Binder mutations against an alphaproteobacterial acylphosphatase

Target, acylphosphatase from Alphaproteobacteria: MAVTETVRISFTGRFVPPSFLDFVDRRAARLDLDVSITSADPARVAVEVSGQPDLIDAFEMACSLGPLDCIVLDCNRAIVHTGRMENGHR

Starting minibinder: SPKFERLKKEFVEHAEELLRLWKEHPELVERLLEPEDDFKIVYENIKFVREAEESDGAISEEELESLVKEYEEWVNTFKKKVARDEAEKNQ

Predicted complex (target, then binder):
């Protein structure tokens, strides 16, 4: 019954990387998502996140706010297709 | 500049609309967000933008324009989540 996706998300903005990565980790944990940081610097943070699609959407929305010492200016999503046989849930 | 002041006004309009939507849909906010923290983030960003002076260097016109678009997208995305949530409840 569980449906999972893996998605790559890139955030562009003005980051304090340790602060933003902590925010990312905390929000992923809250939403029961697996997150992997693929790159991080003061202008861009890229992640790969896996879990339920609705919760990935919520994760992206939350990270687009970001902590107070960061400004997120843009967010782009690319789908990583790794699962095709999802049990009847759409 | 006049554009900078217009962008500040647009940002506040979108951010206040987002807060209004969140207050109207507390169950959805509890499920998808962290209400206390996320409300604070938006309130503090409204304060930051209202207090921004054009040449202070705290935010550029280009960055403010991008932030306006980001908040506009946030509002639109949250409205879609509301519509989907209501549709699922009315089946």
């Amino acid at each position: 019954m569980a449906v999972t996706e893996t998605v790559r998300i890139s955030f562009t903005g003005r980051f304090v990387p340790p602060s933003f990565l902590d925010f990312v980790d905390r929000r992923a944990a809250r939403l029961d998502l697996d997150v992997s940081i693929t790159s991080a610097d003061p202008a861009r943070v890229a992640v790969e996140v896996s879990g339920q699609p609705d919760l990935i959407d919520a994760f992206e929305m939350a990270c687009s706010l970001g902590p107070l010492d960061c400004i997120v200016l843009d967010c782009n999503r690319a789908i990583v297709h790794t699962g095709r046989m999802e049990n009847g849930h759409r | 500049s006049p554009k900078f002041e217009r962008l500040k006004k647009e940002f506040v309009e979108h951010a206040e609309e987002l807060l209004r939507l969140w207050k109207e849909h507390p169950e959805l906010v509890e499920r998808l967000l962290e209400p206390e923290d996320d409300f604070k983030i938006v309130y503090e960003n409204i304060k930051f933008v209202r207090e921004a002076e054009e040449s202070d260097g705290a935010i550029s016109e280009e960055e403010l324009e991008s932030l306006v678009k980001e908040y506009e997208e946030w509002v639109n995305t949250f409205k879609k989540k509301v519509a989907r949530d209501e549709a699922e409840k009315n089946q």

Every structure and every effect on binding described here is a computational prediction, not a measurement.

1. Q: The template, meaning the best design so far, is initially the starting binder. Its loop residue L33 hydrogen-bonds through its backbone to target R30. Does L33D improve predicted affinity?

A: No, predicted affinity is far poorer, and the mutation is dropped. The variant cannot be placed reliably on the target, so its contacts offer no explanation. A short, charged side chain may be a poor substitute for hydrophobic leucine here.

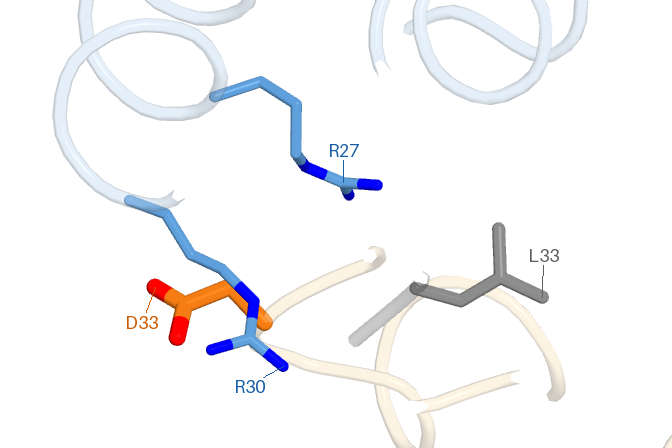
L33D overlaid on the template's pose, with the old side chain gray, the new one orange, and target R27 and R30 blue. Dashes in these pictures mark polar contacts in a single prediction; the text goes by what most predictions agree on, which may be fewer bonds.

2. Q: E63, in binder helix 4, forms a salt bridge with target R14 and rests against target L73. Is modelled binding lower or higher after E63Q?

A: Neither; it is predicted to be essentially the same, and the template stays. Glutamine keeps the L73 contact without the salt bridge, suggesting that the negative charge is dispensable.

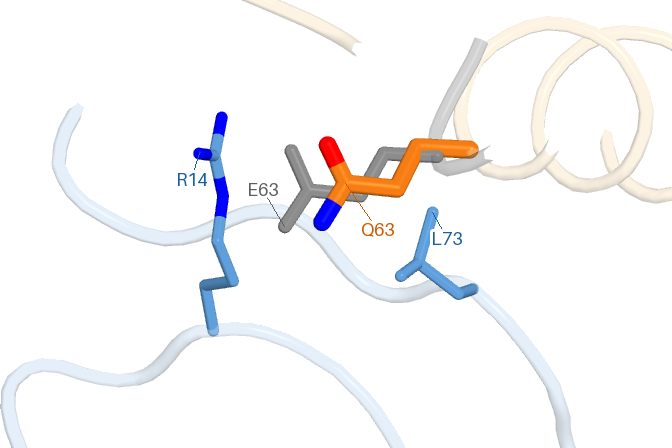
E63Q with target R14 and L73.

3. Q: K81, in binder helix 4, lies against target D57 and forms a salt bridge with it. After K81F, is the binder expected to bind more or less avidly?

A: More avidly, by prediction, and this variant becomes the template. F81 contacts target D57, A58 and M61, and binder F78 now meets M61 too. Covering this partly nonpolar helix surface probably outweighs the lost charge pair.

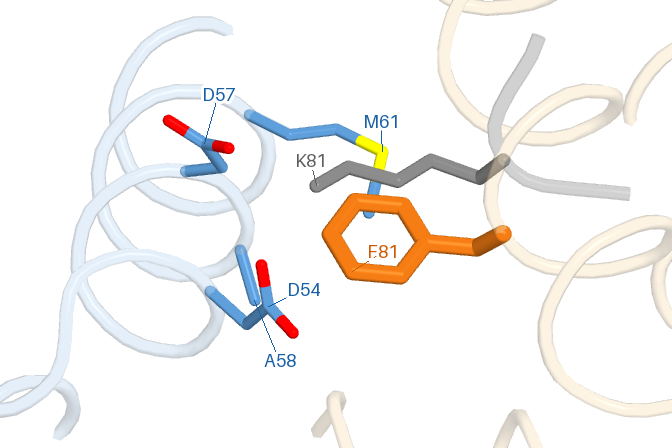
K81F with target D54, D57, A58 and M61.

4. Q: E73, in binder helix 4, has no lasting contact with the target. Does E73K give better predicted affinity than the template has?

A: No, computed affinity is about equal, so E73 stays. The lysine only grazes target C75, and the position seems too peripheral for a charge reversal to matter.

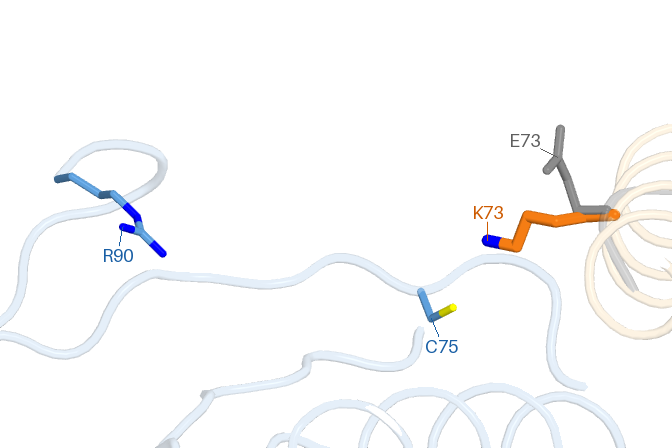
E73K with target C75 and R90.

5. Q: D38, in binder helix 3, pairs with target R27 and touches target L65. In binder helix 4, F78 meets target M61 and R84 pairs with target D54. Is predicted binding lower or higher after D38E/F78Y/R84K?

A: Lower in the model, and the template stays. E38 keeps its salt bridge but leaves L65, Y78 and K84 preserve the old contacts, and binder D37 gains a bridge to R27. Losing the L65 contact may contribute, but this round isolates no mutation.

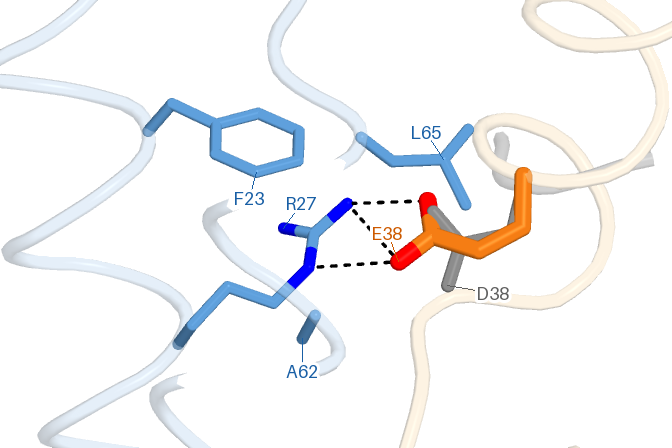
D38E with target F23, R27, A62 and L65.

6. Q: In binder helix 4, E63 pairs with target R14, E63 and S66 touch target L73, and T77 touches target M61. After E63W/S66I/T77Y, does the modelled binder bind more or less avidly?

A: Far less avidly, the prediction says, and none is kept. W63 meets target I71 and L73 without the salt bridge, I66 retains L73, and Y77 reaches target D57 as well as M61. Binder A58 loses its backbone hydrogen bond to R14, and binder I41 leaves target F23. The combined bulk may unseat the binder.

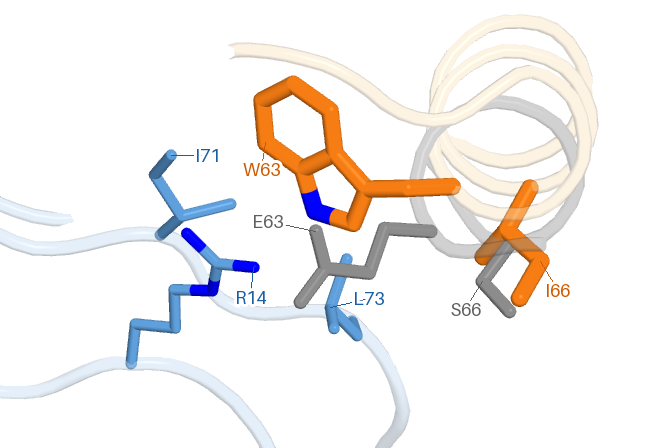
E63W/S66I with target R14, I71 and L73.

7. Q: In the current template, binder L33 touches target A62 besides making its backbone bond to target R30. Does L33E give better computed affinity?

A: No, predicted affinity is poorer, and leucine stays. E33 keeps the backbone bond and adds a salt bridge to target R27, but leaves A62. Binder I41 also leaves target F23, and binder W74 loses a hydrogen bond to target S64. A new charge pair apparently cannot replace leucine's nonpolar fit.

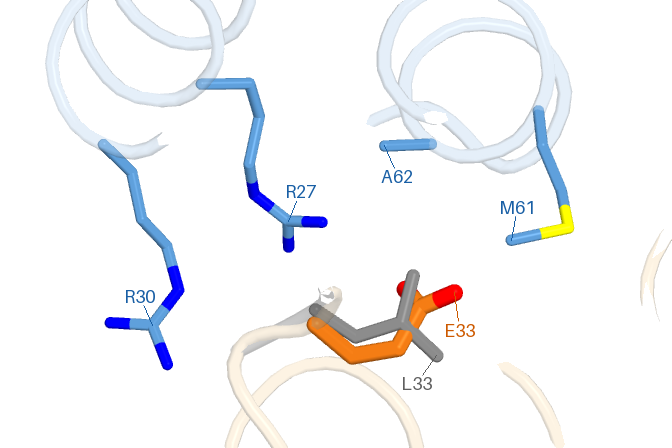
L33E with target R27, R30, M61 and A62.

8. Q: L33G removes the binder side chain that lies against target A62. Is predicted binding lower or higher?

A: Lower, as computed, so the template is unchanged. The backbone bond to target R30 survives, but the A62 contact goes, as do hydrogen bonds from binder E70 and W74 to target C75 and S64, respectively. Since glycine adds no charge, leucine itself seems to matter, perhaps by filling space and steadying the loop.

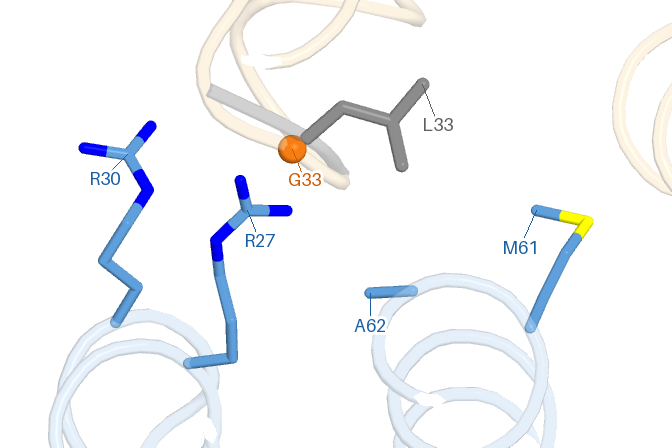
L33G with target R27, R30, M61 and A62.

9. Q: Binder E63 pairs with target R14 and leans on target L73. After E63R, is the binder predicted to bind more or less avidly?

A: Much less avidly in the model, and E63 stays. R63 trades both partners for target I71, and the backbone bond from binder A58 to R14 disappears. Neutral glutamine is tolerated, so the likely problem is a long, positive side chain near the positive R14.

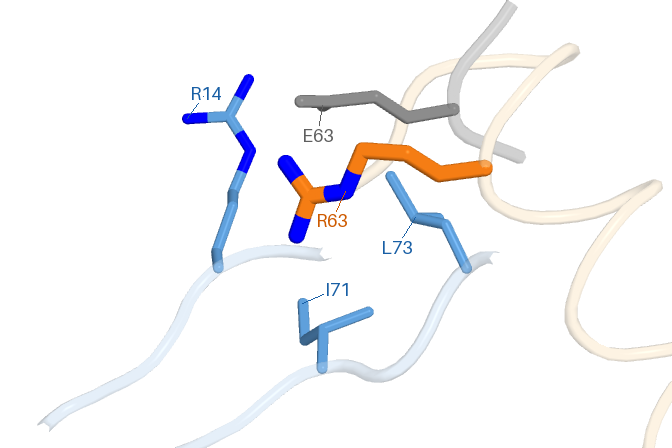
E63R with target R14, I71 and L73.

10. Q: W74, in binder helix 4, lies against target M61 and L65 and hydrogen-bonds to target S64 and the M61 backbone. Does W74I give better predicted affinity than the template has?

A: Yes, computed affinity is far better, and this variant becomes the template. I74 nestles against S64 and L65 without the hydrogen bonds, while binder L33 now reaches M61. The smaller, branched side chain probably lets the surfaces fit more closely.

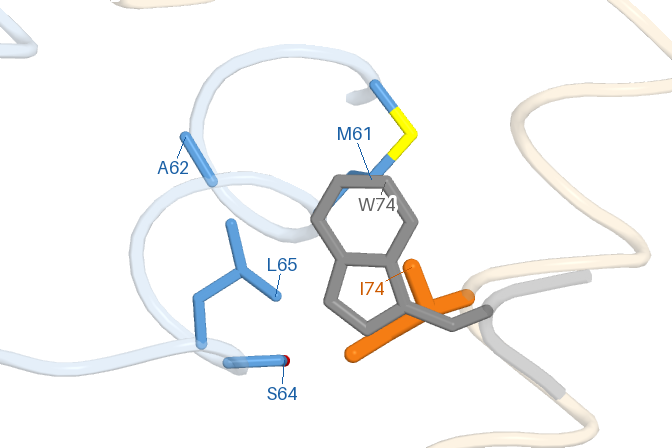
W74I with target M61, A62, S64 and L65.

11. Q: R84, late in binder helix 4, forms a salt bridge with target D54. Is modelled binding lower or higher after R84K alone?

A: Neither; the prediction is essentially the same, and arginine stays. Lysine makes the same bridge, so either positive side chain appears to serve.

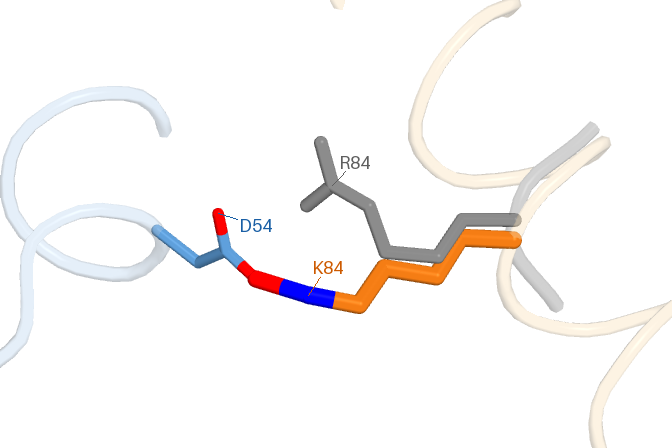
R84K with target D54.

12. Q: N45, in binder helix 3, only brushes target L65. After N45R, is the binder expected to bind more or less avidly?

A: Apparently neither; predicted binding looks unchanged, and the template stays. Arginine hydrogen-bonds to the target backbone at L65, L68 and C70. These bonds may only repay the cost of stripping water from a flexible, charged side chain and holding it still.

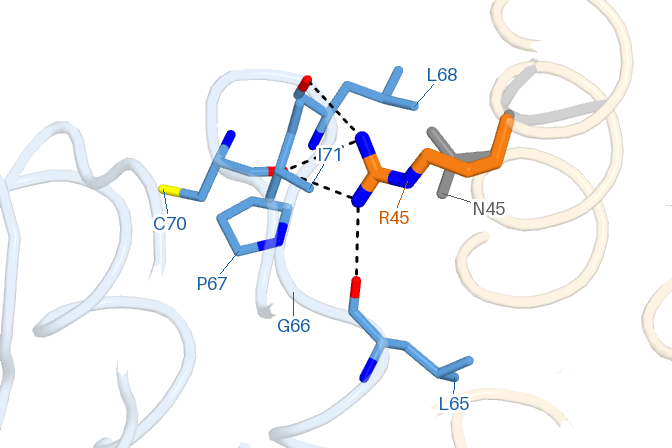
N45R with target L65, G66, P67, L68, C70 and I71.

13. Q: I41, in binder helix 3, contacts target F23, L65 and L68. Binder E63 engages target R14 and L73, and binder I74 meets target S64 and L65. Does I41R/E63R/I74A improve predicted affinity?

A: No, modelled affinity is far poorer, and all are dropped. R41 retains only F23 and sits near the like-charged target R27, R63 shifts to target I71, and A74 touches only target M61. Binder W22 also leaves L65. E63R is very damaging alone, so the cost of the other mutations cannot be separated out.

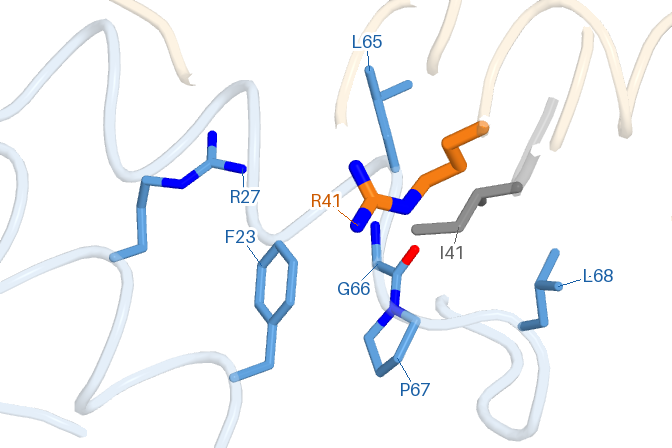
I41R with target F23, R27, L65, G66, P67 and L68.

14. Q: Binder L33 now rests on target M61 and A62, its backbone still bonded to target R30. Is computed binding lower or higher after L33K?

A: Far lower, by prediction, so leucine stays. K33 keeps R30 and M61 but loses A62, and binder E34 leaves target R27. Lysine probably fits the nonpolar patch poorly, and the nearby target arginines may repel it.

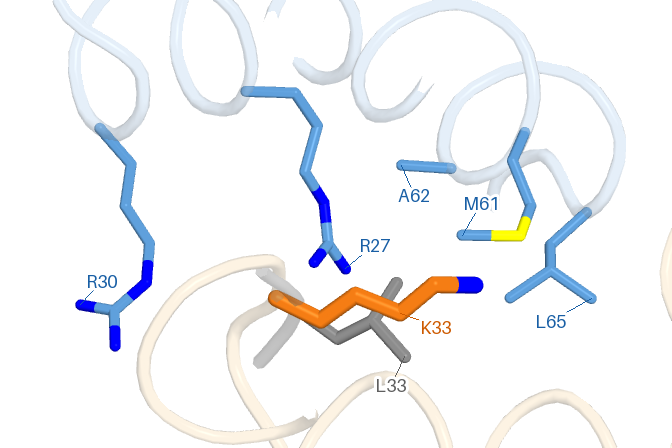
L33K with target R27, R30, M61, A62 and L65.

15. Q: W22, in binder helix 1, touches target L65. Binder D38 engages target R27 and L65, and binder E63 engages target R14 and L73. After W22F/D38E/E63Q, does the modelled binder bind more or less avidly?

A: Less avidly, it is predicted, and the template stays. F22 has no lasting target contact, Q63 loses the R14 bridge, and E38 keeps both partners. E63Q alone makes little difference on an earlier template, which points tentatively to W22F, D38E or the combination.

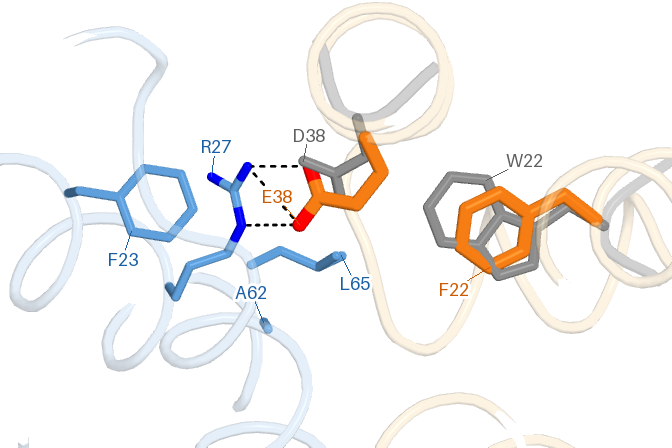
W22F/D38E with target F23, R27, A62 and L65.

16. Q: In binder helix 3, D37 and N45 only skim target R27 and L65, respectively. E70, in binder helix 4, touches target L73 and the like-charged target D74, and hydrogen-bonds to the target C75 backbone. Does D37E/N45R/E70V give better predicted affinity?

A: Yes, computed affinity is better, and all three enter the template. E37 reaches target F23 and forms salt bridges with target R26 and R27. R45 bonds to the target backbone at L65 and C70, while V70 keeps only L73. Longer reach at 37 and relief of repulsion at 70 are both plausible causes, but neither is isolated, and N45R alone changes little.

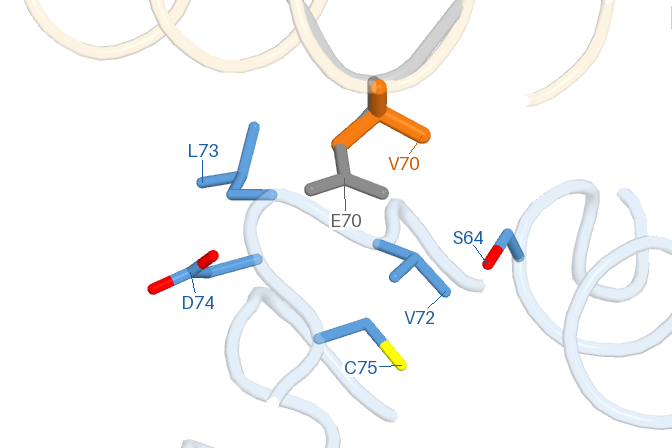
E70V with target S64, V72, L73, D74 and C75.

17. Q: Binder I41 sits among target F23, L65 and L68. Is predicted binding lower or higher after I41W?

A: Lower in the model, and isoleucine stays. W41 keeps F23 but exchanges the leucines for target G66 and P67. Binder E37 loses F23, and binder K40 loses L68. The large ring system seems too bulky for the space isoleucine fills.

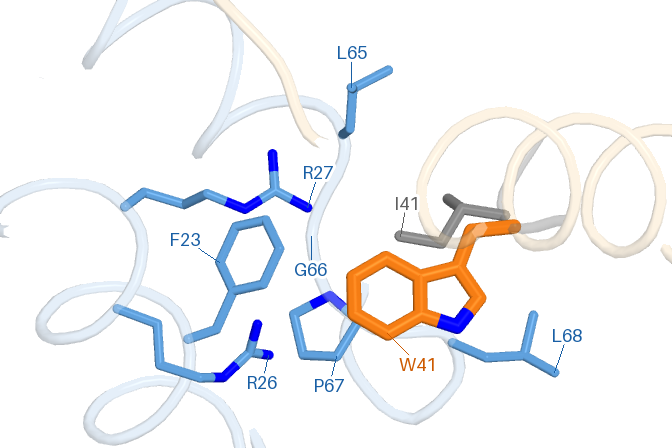
I41W with target F23, R26, R27, L65, G66, P67 and L68.

18. Q: Binder R84 still pairs with target D54 in the updated template. After R84K in this setting, is the binder expected to bind more or less avidly?

A: Apparently neither; computed binding looks unchanged, and R84 stays. The salt bridge persists as in round 11, again suggesting that the kind of positive side chain matters little.

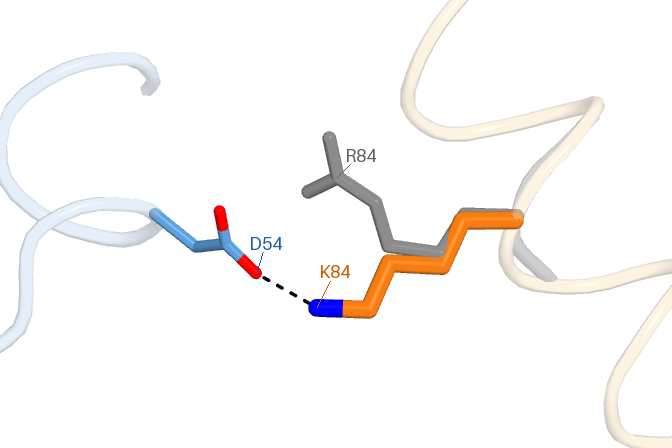
R84K beside target D54.

19. Q: F78, in binder helix 4, rests against target M61. Does F78V give better modelled affinity than the template has?

A: No, predicted affinity is about equal, and the template stays. Valine scarcely reaches M61, but other binder side chains surround that methionine and may make the ring redundant.

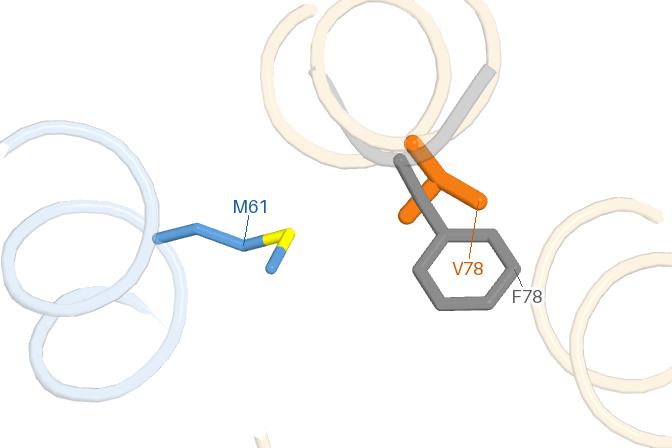
F78V with target M61.

The best design overall is the template from round 16. It carries D37E/N45R/E70V/W74I/K81F and is predicted to bind far better than the starting binder.

Its sequence: SPKFERLKKEFVEHAEELLRLWKEHPELVERLLEPEEDFKIVYERIKFVREAEESDGAISEEELESLVKVYEEIVNTFKKFVARDEAEKNQ

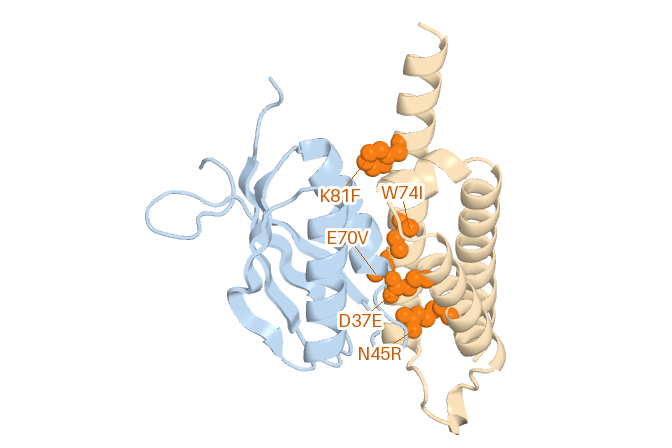
The final complex, with the target pale blue, the binder pale orange, and the side chains that differ from the start as orange spheres.

The predictions favor a binder that covers the target helix from D57 to L65 with well-fitted nonpolar side chains. The clearest cases are leucine at binder position 33, isoleucine at 41 and 74, and phenylalanine at 81. Size has to suit the site: an aromatic ring helps at 81, whereas tryptophan fares worse than isoleucine at both 41 and 74. Binder W22 also touches this helix, though its contribution is not isolated.

Around that core, the favored design sets acidic binder residues 34, 37 and 38 against the target's R26, R27 and R30, and a positive residue at 84 against target D54, where lysine serves as well as arginine. It also has valine at 70 in place of an acid beside target D74, although V70, E37 and R45 are supported only as a group. Binder position 63 accepts glutamate or glutamine, and 73 and 78 tolerate the substitutions tried.

The predictions disfavor charged residues or glycine at binder position 33, arginine at 63 near target R14, and bulk added at 63, 66 and 77 together. Extra hydrogen bonds or salt bridges do not reliably improve predicted binding, least of all when they come at the cost of nonpolar fit.